# Side-chain substitutions in a minibinder against bacterial ribonucleoside-diphosphate reductase

The surface covered by this binder was a largely helical, hydrophobic patch of a bacterial ribonucleoside-diphosphate reductase. Alanines, leucines and phenylalanines filled its middle, with arginines and a tyrosine around the rim. Nothing was tested at the bench: all structures and binding effects came from computation.

Target sequence: MCPQSTSSSPAGSASSKQSYESDIRRSYLPATRQSVTHKFAIGGHEGYLTIGLREDGTPGEVFIKMSKEGSTLSGLLQAFCRAFSLALQYGLPIEAAIERFIDMRFEPMGHTTNPDIPEVKSIIDYTARYLRHHFTDAAEKALAPSGGADSDENGSGGKQGSGSESN

Starting binder, 71 residues: MTPEELYEEFKRRYPNVHPLLFLLFDGIYSSNNPGGMRKLLEFFRRVDVENASEEDIEEALEIAEEILEEQ

The binder's second helix laid Pro19, Leu20 and Leu23 against target residues including Ala79, Phe80, Ala83, Phe84 and Phe101. Its fourth helix ran past the target's Arg82, Leu86 and Tyr90. Every substitution below was made in the binder, and each variant was compared with the incumbent, the best design up to that point.

## 1. Methionine 37 to glutamine

Met37, in the third helix, had no steady contact with the target. Replacing it brought a large predicted loss, and the variant could not be placed on the target with confidence. Interface contacts did not explain this, though methionine may have supported the binder's own fold.

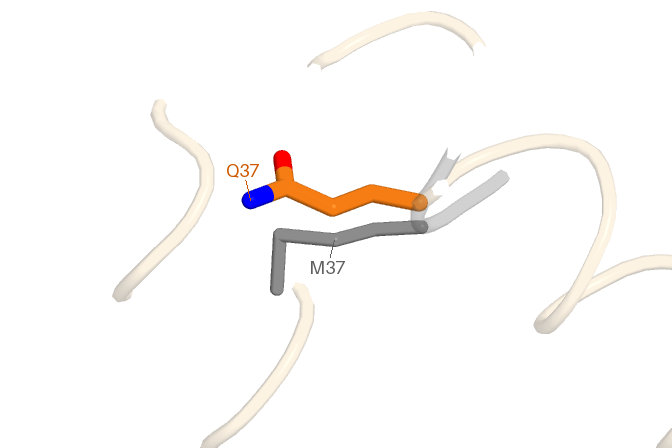
Methionine 37 to glutamine, overlaid on the earlier pose, with the old side chain gray and the new one orange; target residues, blue in these close-ups, are too distant to appear. Here and below, any dashes link polar atoms that lie close in one sampled model; a bond that most other predictions lack is treated as absent in the text.

## 2. Aspartate 26 to glutamate and leucine 68 to valine

Asp26 formed a salt bridge with the target's Arg100, while Leu68 rested against target Tyr90. The pair gave a predicted loss. Glu26 lay against target Leu92 without the bridge, Val68 touched target Tyr28 and Tyr90, and binder Leu20 gained contact with target Ala83. Either substitution could have been responsible.

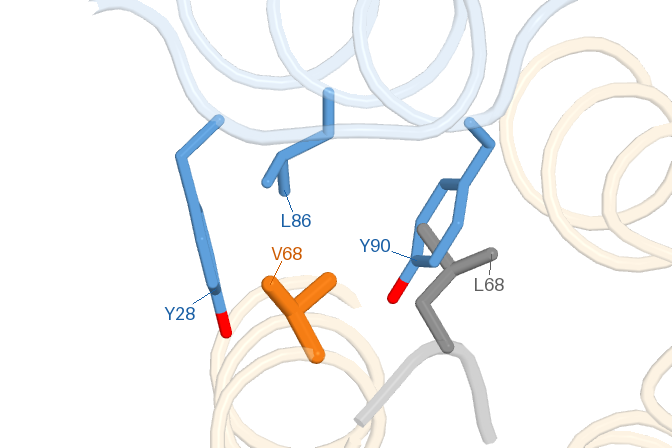
Leucine 68 to valine, with target Tyr28, Leu86 and Tyr90.

## 3. Glutamate 62 to aspartate

Glu62, in the fourth helix, made no lasting target contact. Shortening it produced a predicted gain, and this variant became the incumbent. Asp62 formed a salt bridge with the target's Arg82. The charge was unchanged, so the shorter, less flexible side chain probably held its carboxylate in a better position.

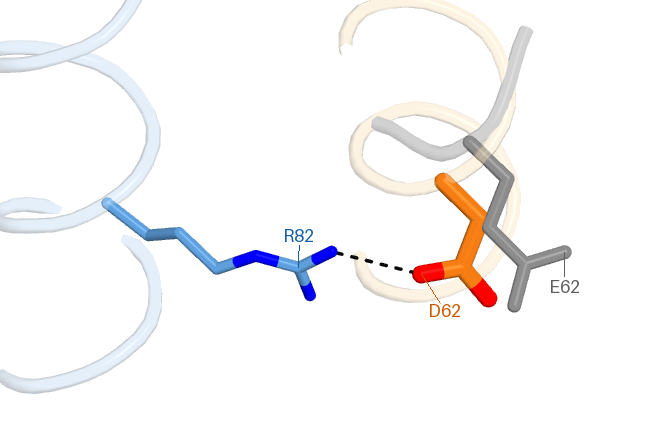
Glutamate 62 to aspartate, with target Arg82.

## 4. Glutamate 54 to aspartate and leucine 68 to valine

Glu54 grazed the target's Gly75. In the new incumbent, Leu68 contacted target Tyr28 and Tyr90 and made a backbone hydrogen bond to the latter. The result was a large predicted loss.

Asp54 had no steady partner, and Val68 touched target Ile24 and Tyr90 without the hydrogen bond. Binder Ile67 left Tyr90, and binder Ser30 lost its hydrogen bond to the backbone of target Leu92. This suggested a loosening around the tyrosine, without showing which substitution caused it.

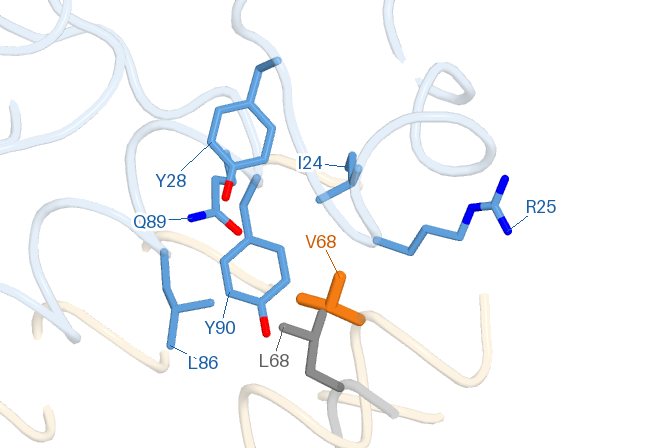
Leucine 68 to valine, with target residues including Ile24, Tyr28 and Tyr90.

## 5. Glutamate 65 to methionine

Glu65 made a salt bridge with the target's Arg82 and leaned on target Leu86. A large predicted loss followed, with no reliable binding pose. Methionine could in principle cover a leucine but cannot pair with an arginine's charge, so the carboxylate was probably important.

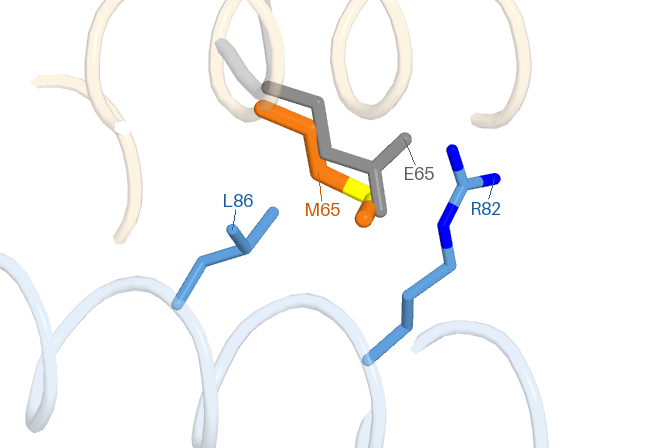
Glutamate 65 to methionine, overlaid on the earlier pose, with target Arg82 and Leu86.

## 6. Leucine 68 to valine

This time Leu68, which touched target Tyr28 and Tyr90 and hydrogen-bonded to Tyr90 through its backbone, was changed alone. That was enough for a large predicted loss. Val68 contacted target Arg26 and Tyr90, but the hydrogen bond was gone. Valine is shorter and, being branched next to the backbone, less suited to a helix, so it may have seated the helix end poorly. It plausibly contributed to the losses in variants 2 and 4.

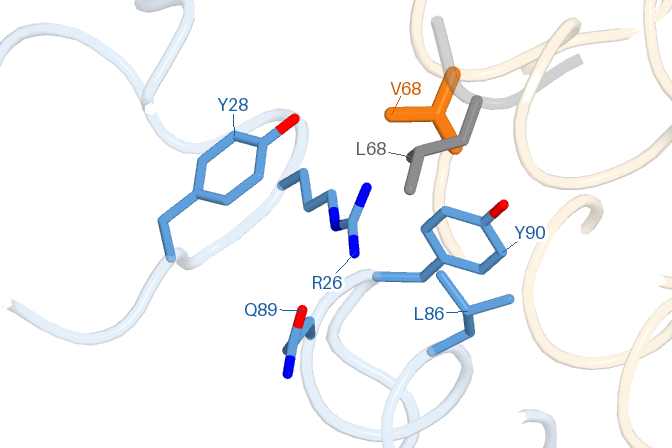
Leucine 68 to valine, with target residues including Arg26, Tyr28 and Tyr90.

## 7. Tyrosine 7 to phenylalanine and isoleucine 28 to leucine

Tyr7 only brushed the target's Arg100, and Ile28 lay against target Tyr90. Predicted binding was essentially unchanged, and the incumbent stayed. Phe7 had no steady contact, while Leu28 kept the packing on Tyr90, as might be expected of an isomer. Binder Leu20 picked up target Ala83, and binder Asp26 lost its bridge to Arg100, hinting that this bridge was dispensable.

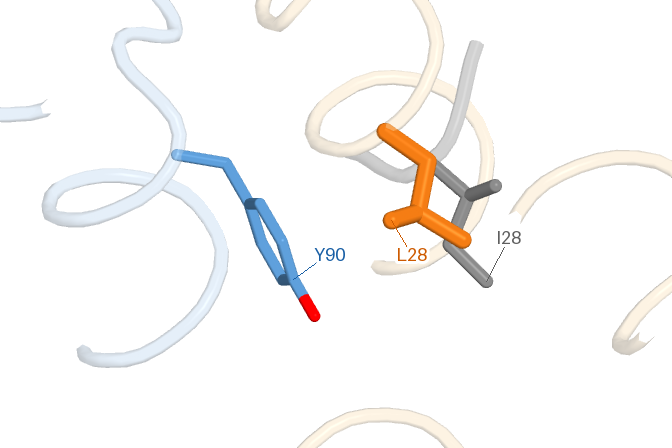
Isoleucine 28 to leucine, with target Tyr90.

## 8. Isoleucine 28 to tryptophan

The same Ile28, against target Tyr90, was now given a bulky aromatic side chain. The predicted loss was large. Trp28 still touched the tyrosine, but binder Ile67 no longer did. Binder Leu24 also left target Leu86, and binder Ser30 lost its hydrogen bond to target Leu92. The indole ring probably crowded a space suited to isoleucine or leucine.

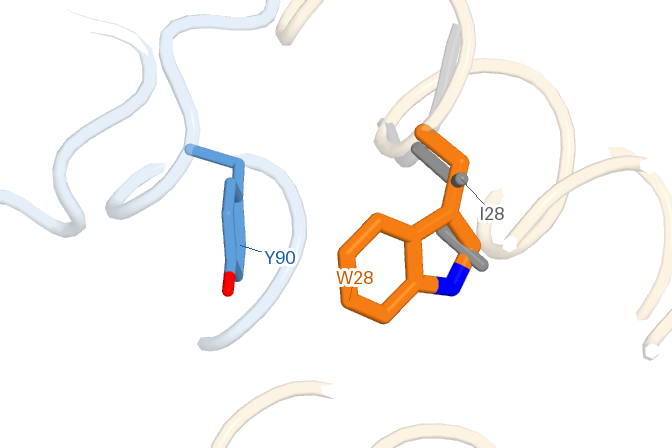
Isoleucine 28 to tryptophan, with target Tyr90 and the old binder overlaid on the new pose.

## 9. Aspartate 26 to phenylalanine and glycine 27 to leucine

Asp26 contacted the target's Leu92 and Arg100, forming a salt bridge with the arginine. Gly27 lightly touched target Ala87, Tyr90 and Leu92. Together the substitutions caused a large predicted loss.

Phe26 touched Leu92, Leu27 reached target Ala83, Leu86 and Ala87, and the binder shifted. Its Pro19 gained target Arg100, but its Leu24 lost Ala83 and Leu86, and its Leu23 lost target Ala97. The added bulk apparently displaced existing packing.

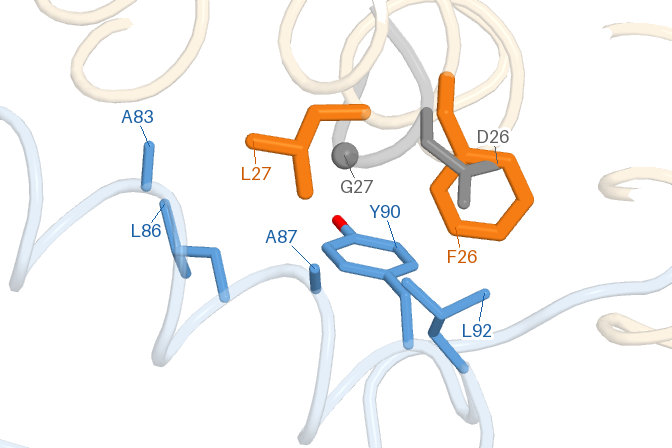
Glycine 27 to leucine and aspartate 26 to phenylalanine, with target Ala83, Leu86, Ala87, Tyr90 and Leu92 and the old binder overlaid on the new pose.

## 10. Aspartate 26 to phenylalanine

Here only Asp26 was replaced, with its contact to target Leu92 and its bridge to target Arg100. This too gave a large predicted loss. Phe26 settled against target Ala87 and Leu92, and the pose moved. Binder Pro3 and Glu4 found new contacts, but binder Leu20 lost target Ala79, and binder Leu23 lost target Ala87 and Ala97. The ring alone seemed sufficient to unseat the second helix.

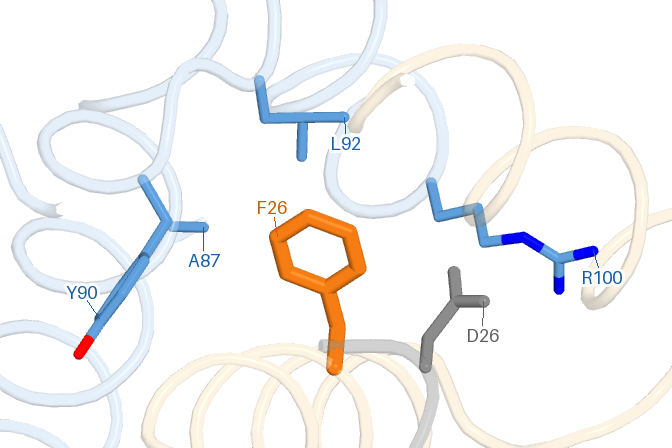
Aspartate 26 to phenylalanine, with target Ala87, Tyr90, Leu92 and Arg100.

## 11. Serine 30 to methionine and alanine 64 to tryptophan

Ser30 touched the target's Leu92 and hydrogen-bonded to its backbone, while Ala64 made a backbone hydrogen bond to target Tyr90. The variant suffered a large predicted loss and had no dependable pose. Both small residues sat close to the target, so crowding was a plausible cause, although it could not be assigned to either position.

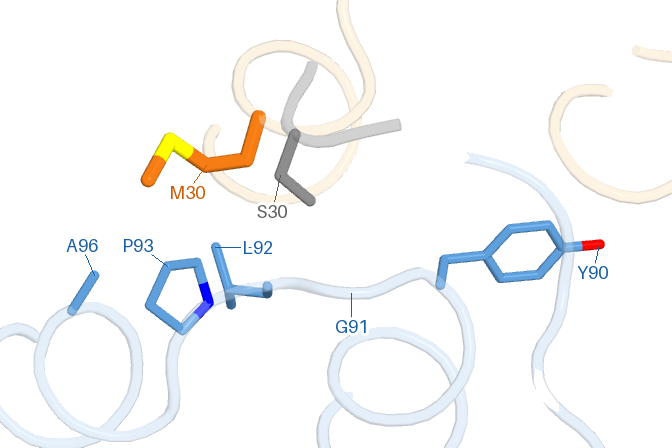
Serine 30 to methionine, with target residues including Tyr90, Gly91 and Leu92.

## 12. Serine 30 to alanine and glutamate 54 to leucine

Ser30 had its packing and hydrogen bond at target Leu92, and Glu54 just reached target Gly75. The combination yielded a predicted gain and became the incumbent, retaining Asp62.

Ala30 kept the packing without the hydrogen bond, and Leu54 lay against Gly75. Alanine favors helices, and leucine can cover the surface exposed by a glycine without burying a charge. Either effect could have helped, since neither substitution was tried alone.

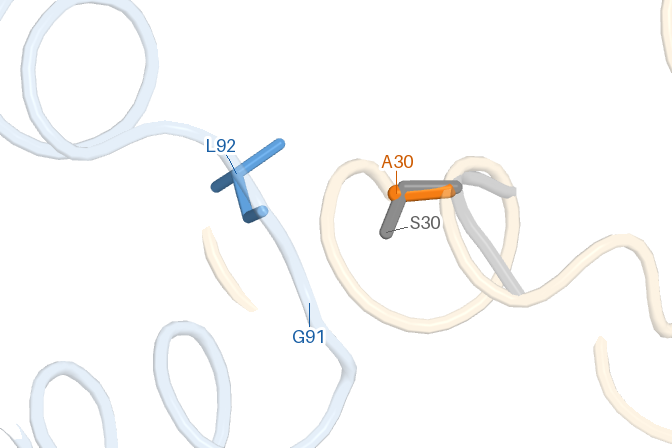
Serine 30 to alanine, with target Gly91 and Leu92 and the old binder overlaid on the new pose.

## 13. Alanine 64 to asparagine

Ala64 still made its backbone hydrogen bond to the target's Tyr90. Asparagine led to a predicted loss. It barely reached target Leu86, and the backbone bonds from binder positions 64 and 68 to Tyr90 both disappeared, as did the contact of binder Ala30 with target Leu92. A larger residue with a weaker helical preference probably disturbed this close approach.

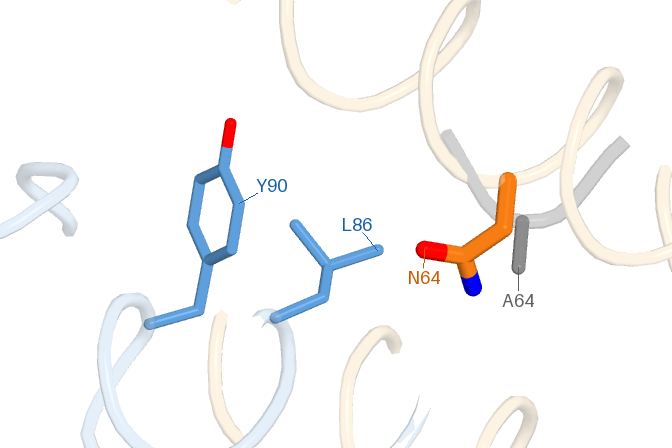
Alanine 64 to asparagine, with target Leu86 and Tyr90.

## 14. Aspartate 26 to serine and leucine 54 to valine

In this incumbent Asp26 touched target Leu92 but no longer bridged to target Arg100, and Leu54 covered target Gly75. The outcome was a large predicted loss. Ser26 kept the Leu92 contact, whereas Val54 had no steady partner. Valine may have been too short, but removing the charge at position 26 could also have mattered.

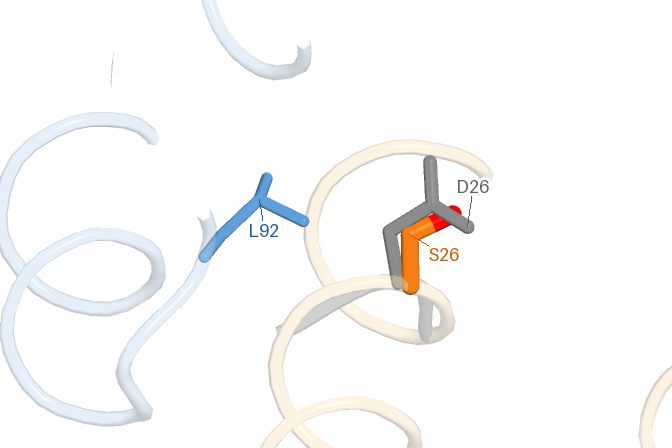
Aspartate 26 to serine, with target Leu92 and the old binder overlaid on the new pose.

## 15. Phenylalanine 22 to glutamine

Phe22 lay against the target's Arg100. A predicted gain made this variant the incumbent, with Ala30, Leu54 and Asp62 carried forward. Gln22 touched the same arginine, so the contacts offered no clear explanation. A polar amide may simply have suited this charged rim better than a hydrophobic ring.

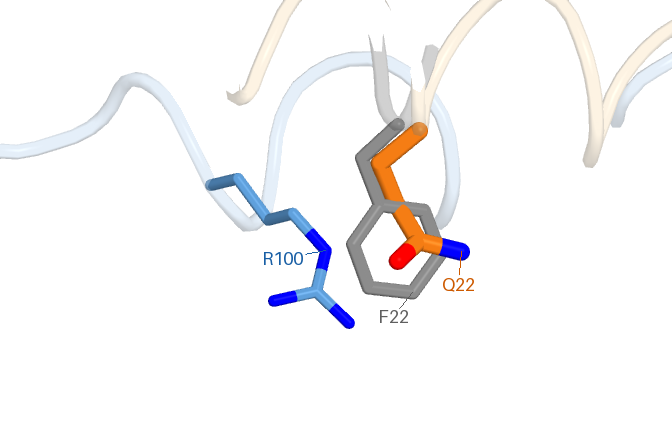
Phenylalanine 22 to glutamine, with target Arg100.

## 16. Glutamate 70 to glutamine

Glu70, near the binder's C-terminus, had no regular target partner. Removing its charge left predicted binding about level, and the substitution was not kept. Gln70 also made no steady contact, consistent with a position outside the interface.

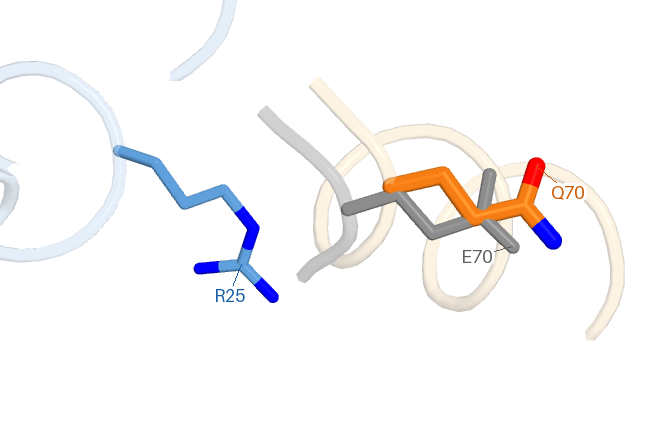
Glutamate 70 to glutamine, with target Arg25.

## 17. Aspartate 26 to tyrosine and glycine 27 to phenylalanine

Asp26 rested on target Leu92, and Gly27 skimmed target Ala87, Tyr90 and Leu92. Introducing the two rings resulted in a large predicted loss.

Tyr26 contacted target Leu92, Ala96 and Arg100, and Phe27 pressed against the glycine's former neighbors. The pose shifted, bringing binder Leu23 to Arg100 and binder Glu65 into a salt bridge with target Arg26. However, Leu23 lost target Phe84 and Ala87, and binder Leu24 lost target Ala83. As in variant 9, new contacts apparently came at the expense of central packing.

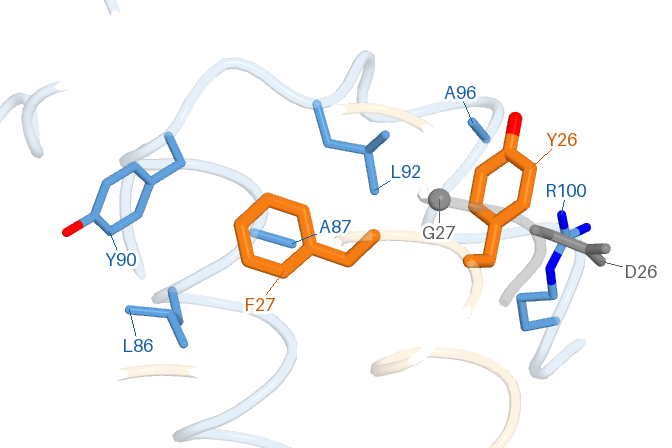
Glycine 27 to phenylalanine and aspartate 26 to tyrosine, with target residues including Ala87, Tyr90, Leu92 and Arg100.

## 18. Leucine 24 to phenylalanine

Leu24 fitted against the target's Ala83 and Leu86. Phenylalanine incurred a large predicted loss. It kept Ala83 but lost Leu86, suggesting that a flat, rigid ring matched this site less well than a branched aliphatic chain.

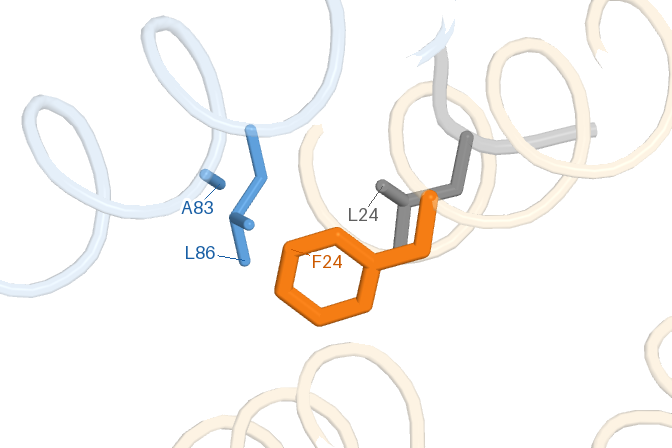
Leucine 24 to phenylalanine, with target Ala83 and Leu86.

## The resulting design and what the target wants

The best design was variant 15, which carried Gln22, Ala30, Leu54 and Asp62. It showed a large predicted gain over the start, with a confidently modelled interface.

Final binder: MTPEELYEEFKRRYPNVHPLLQLLFDGIYASNNPGGMRKLLEFFRRVDVENASLEDIEEALDIAEEILEEQ

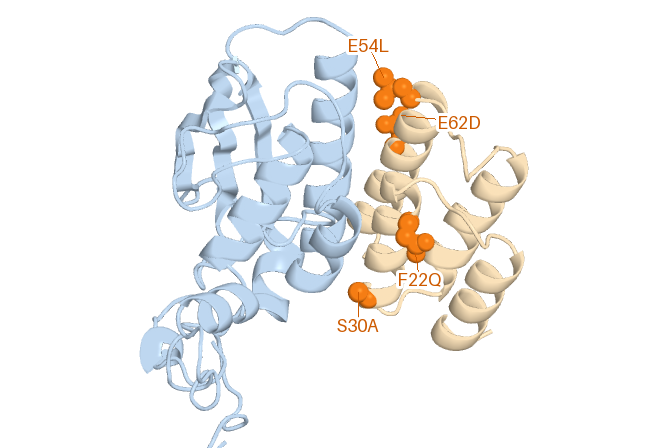
The whole final complex, with the target pale blue, the binder pale orange and the side chains that differ from the start as orange spheres.

The predictions favored a close aliphatic fit on the central patch. Binder Pro19, Leu20, Leu23, Leu24 and Leu61 covered the surface from target Ala79 to Ala87, together with Phe101. Of these only Leu24 was varied, and leucine was preferred to phenylalanine.

Around target Tyr90, the models favored isoleucine or leucine at binder position 28, alanine at 64 and leucine at 68, preserving the backbone hydrogen bonds. Target Arg82 was best met by acids, Asp62 and Glu65, while target Arg100 was better served by Gln22 than by phenylalanine. Ala30 against target Leu92 and Leu54 against target Gly75 were favored as a pair.

The predictions argued against aromatic bulk at binder position 26, alone or with a large residue replacing Gly27, and against tryptophan at 28, asparagine at 64, methionine at 65 and valine at 68. They also favored keeping Met37, despite its distance from the target. Throughout, extra contacts did not make up for disturbing the central packing.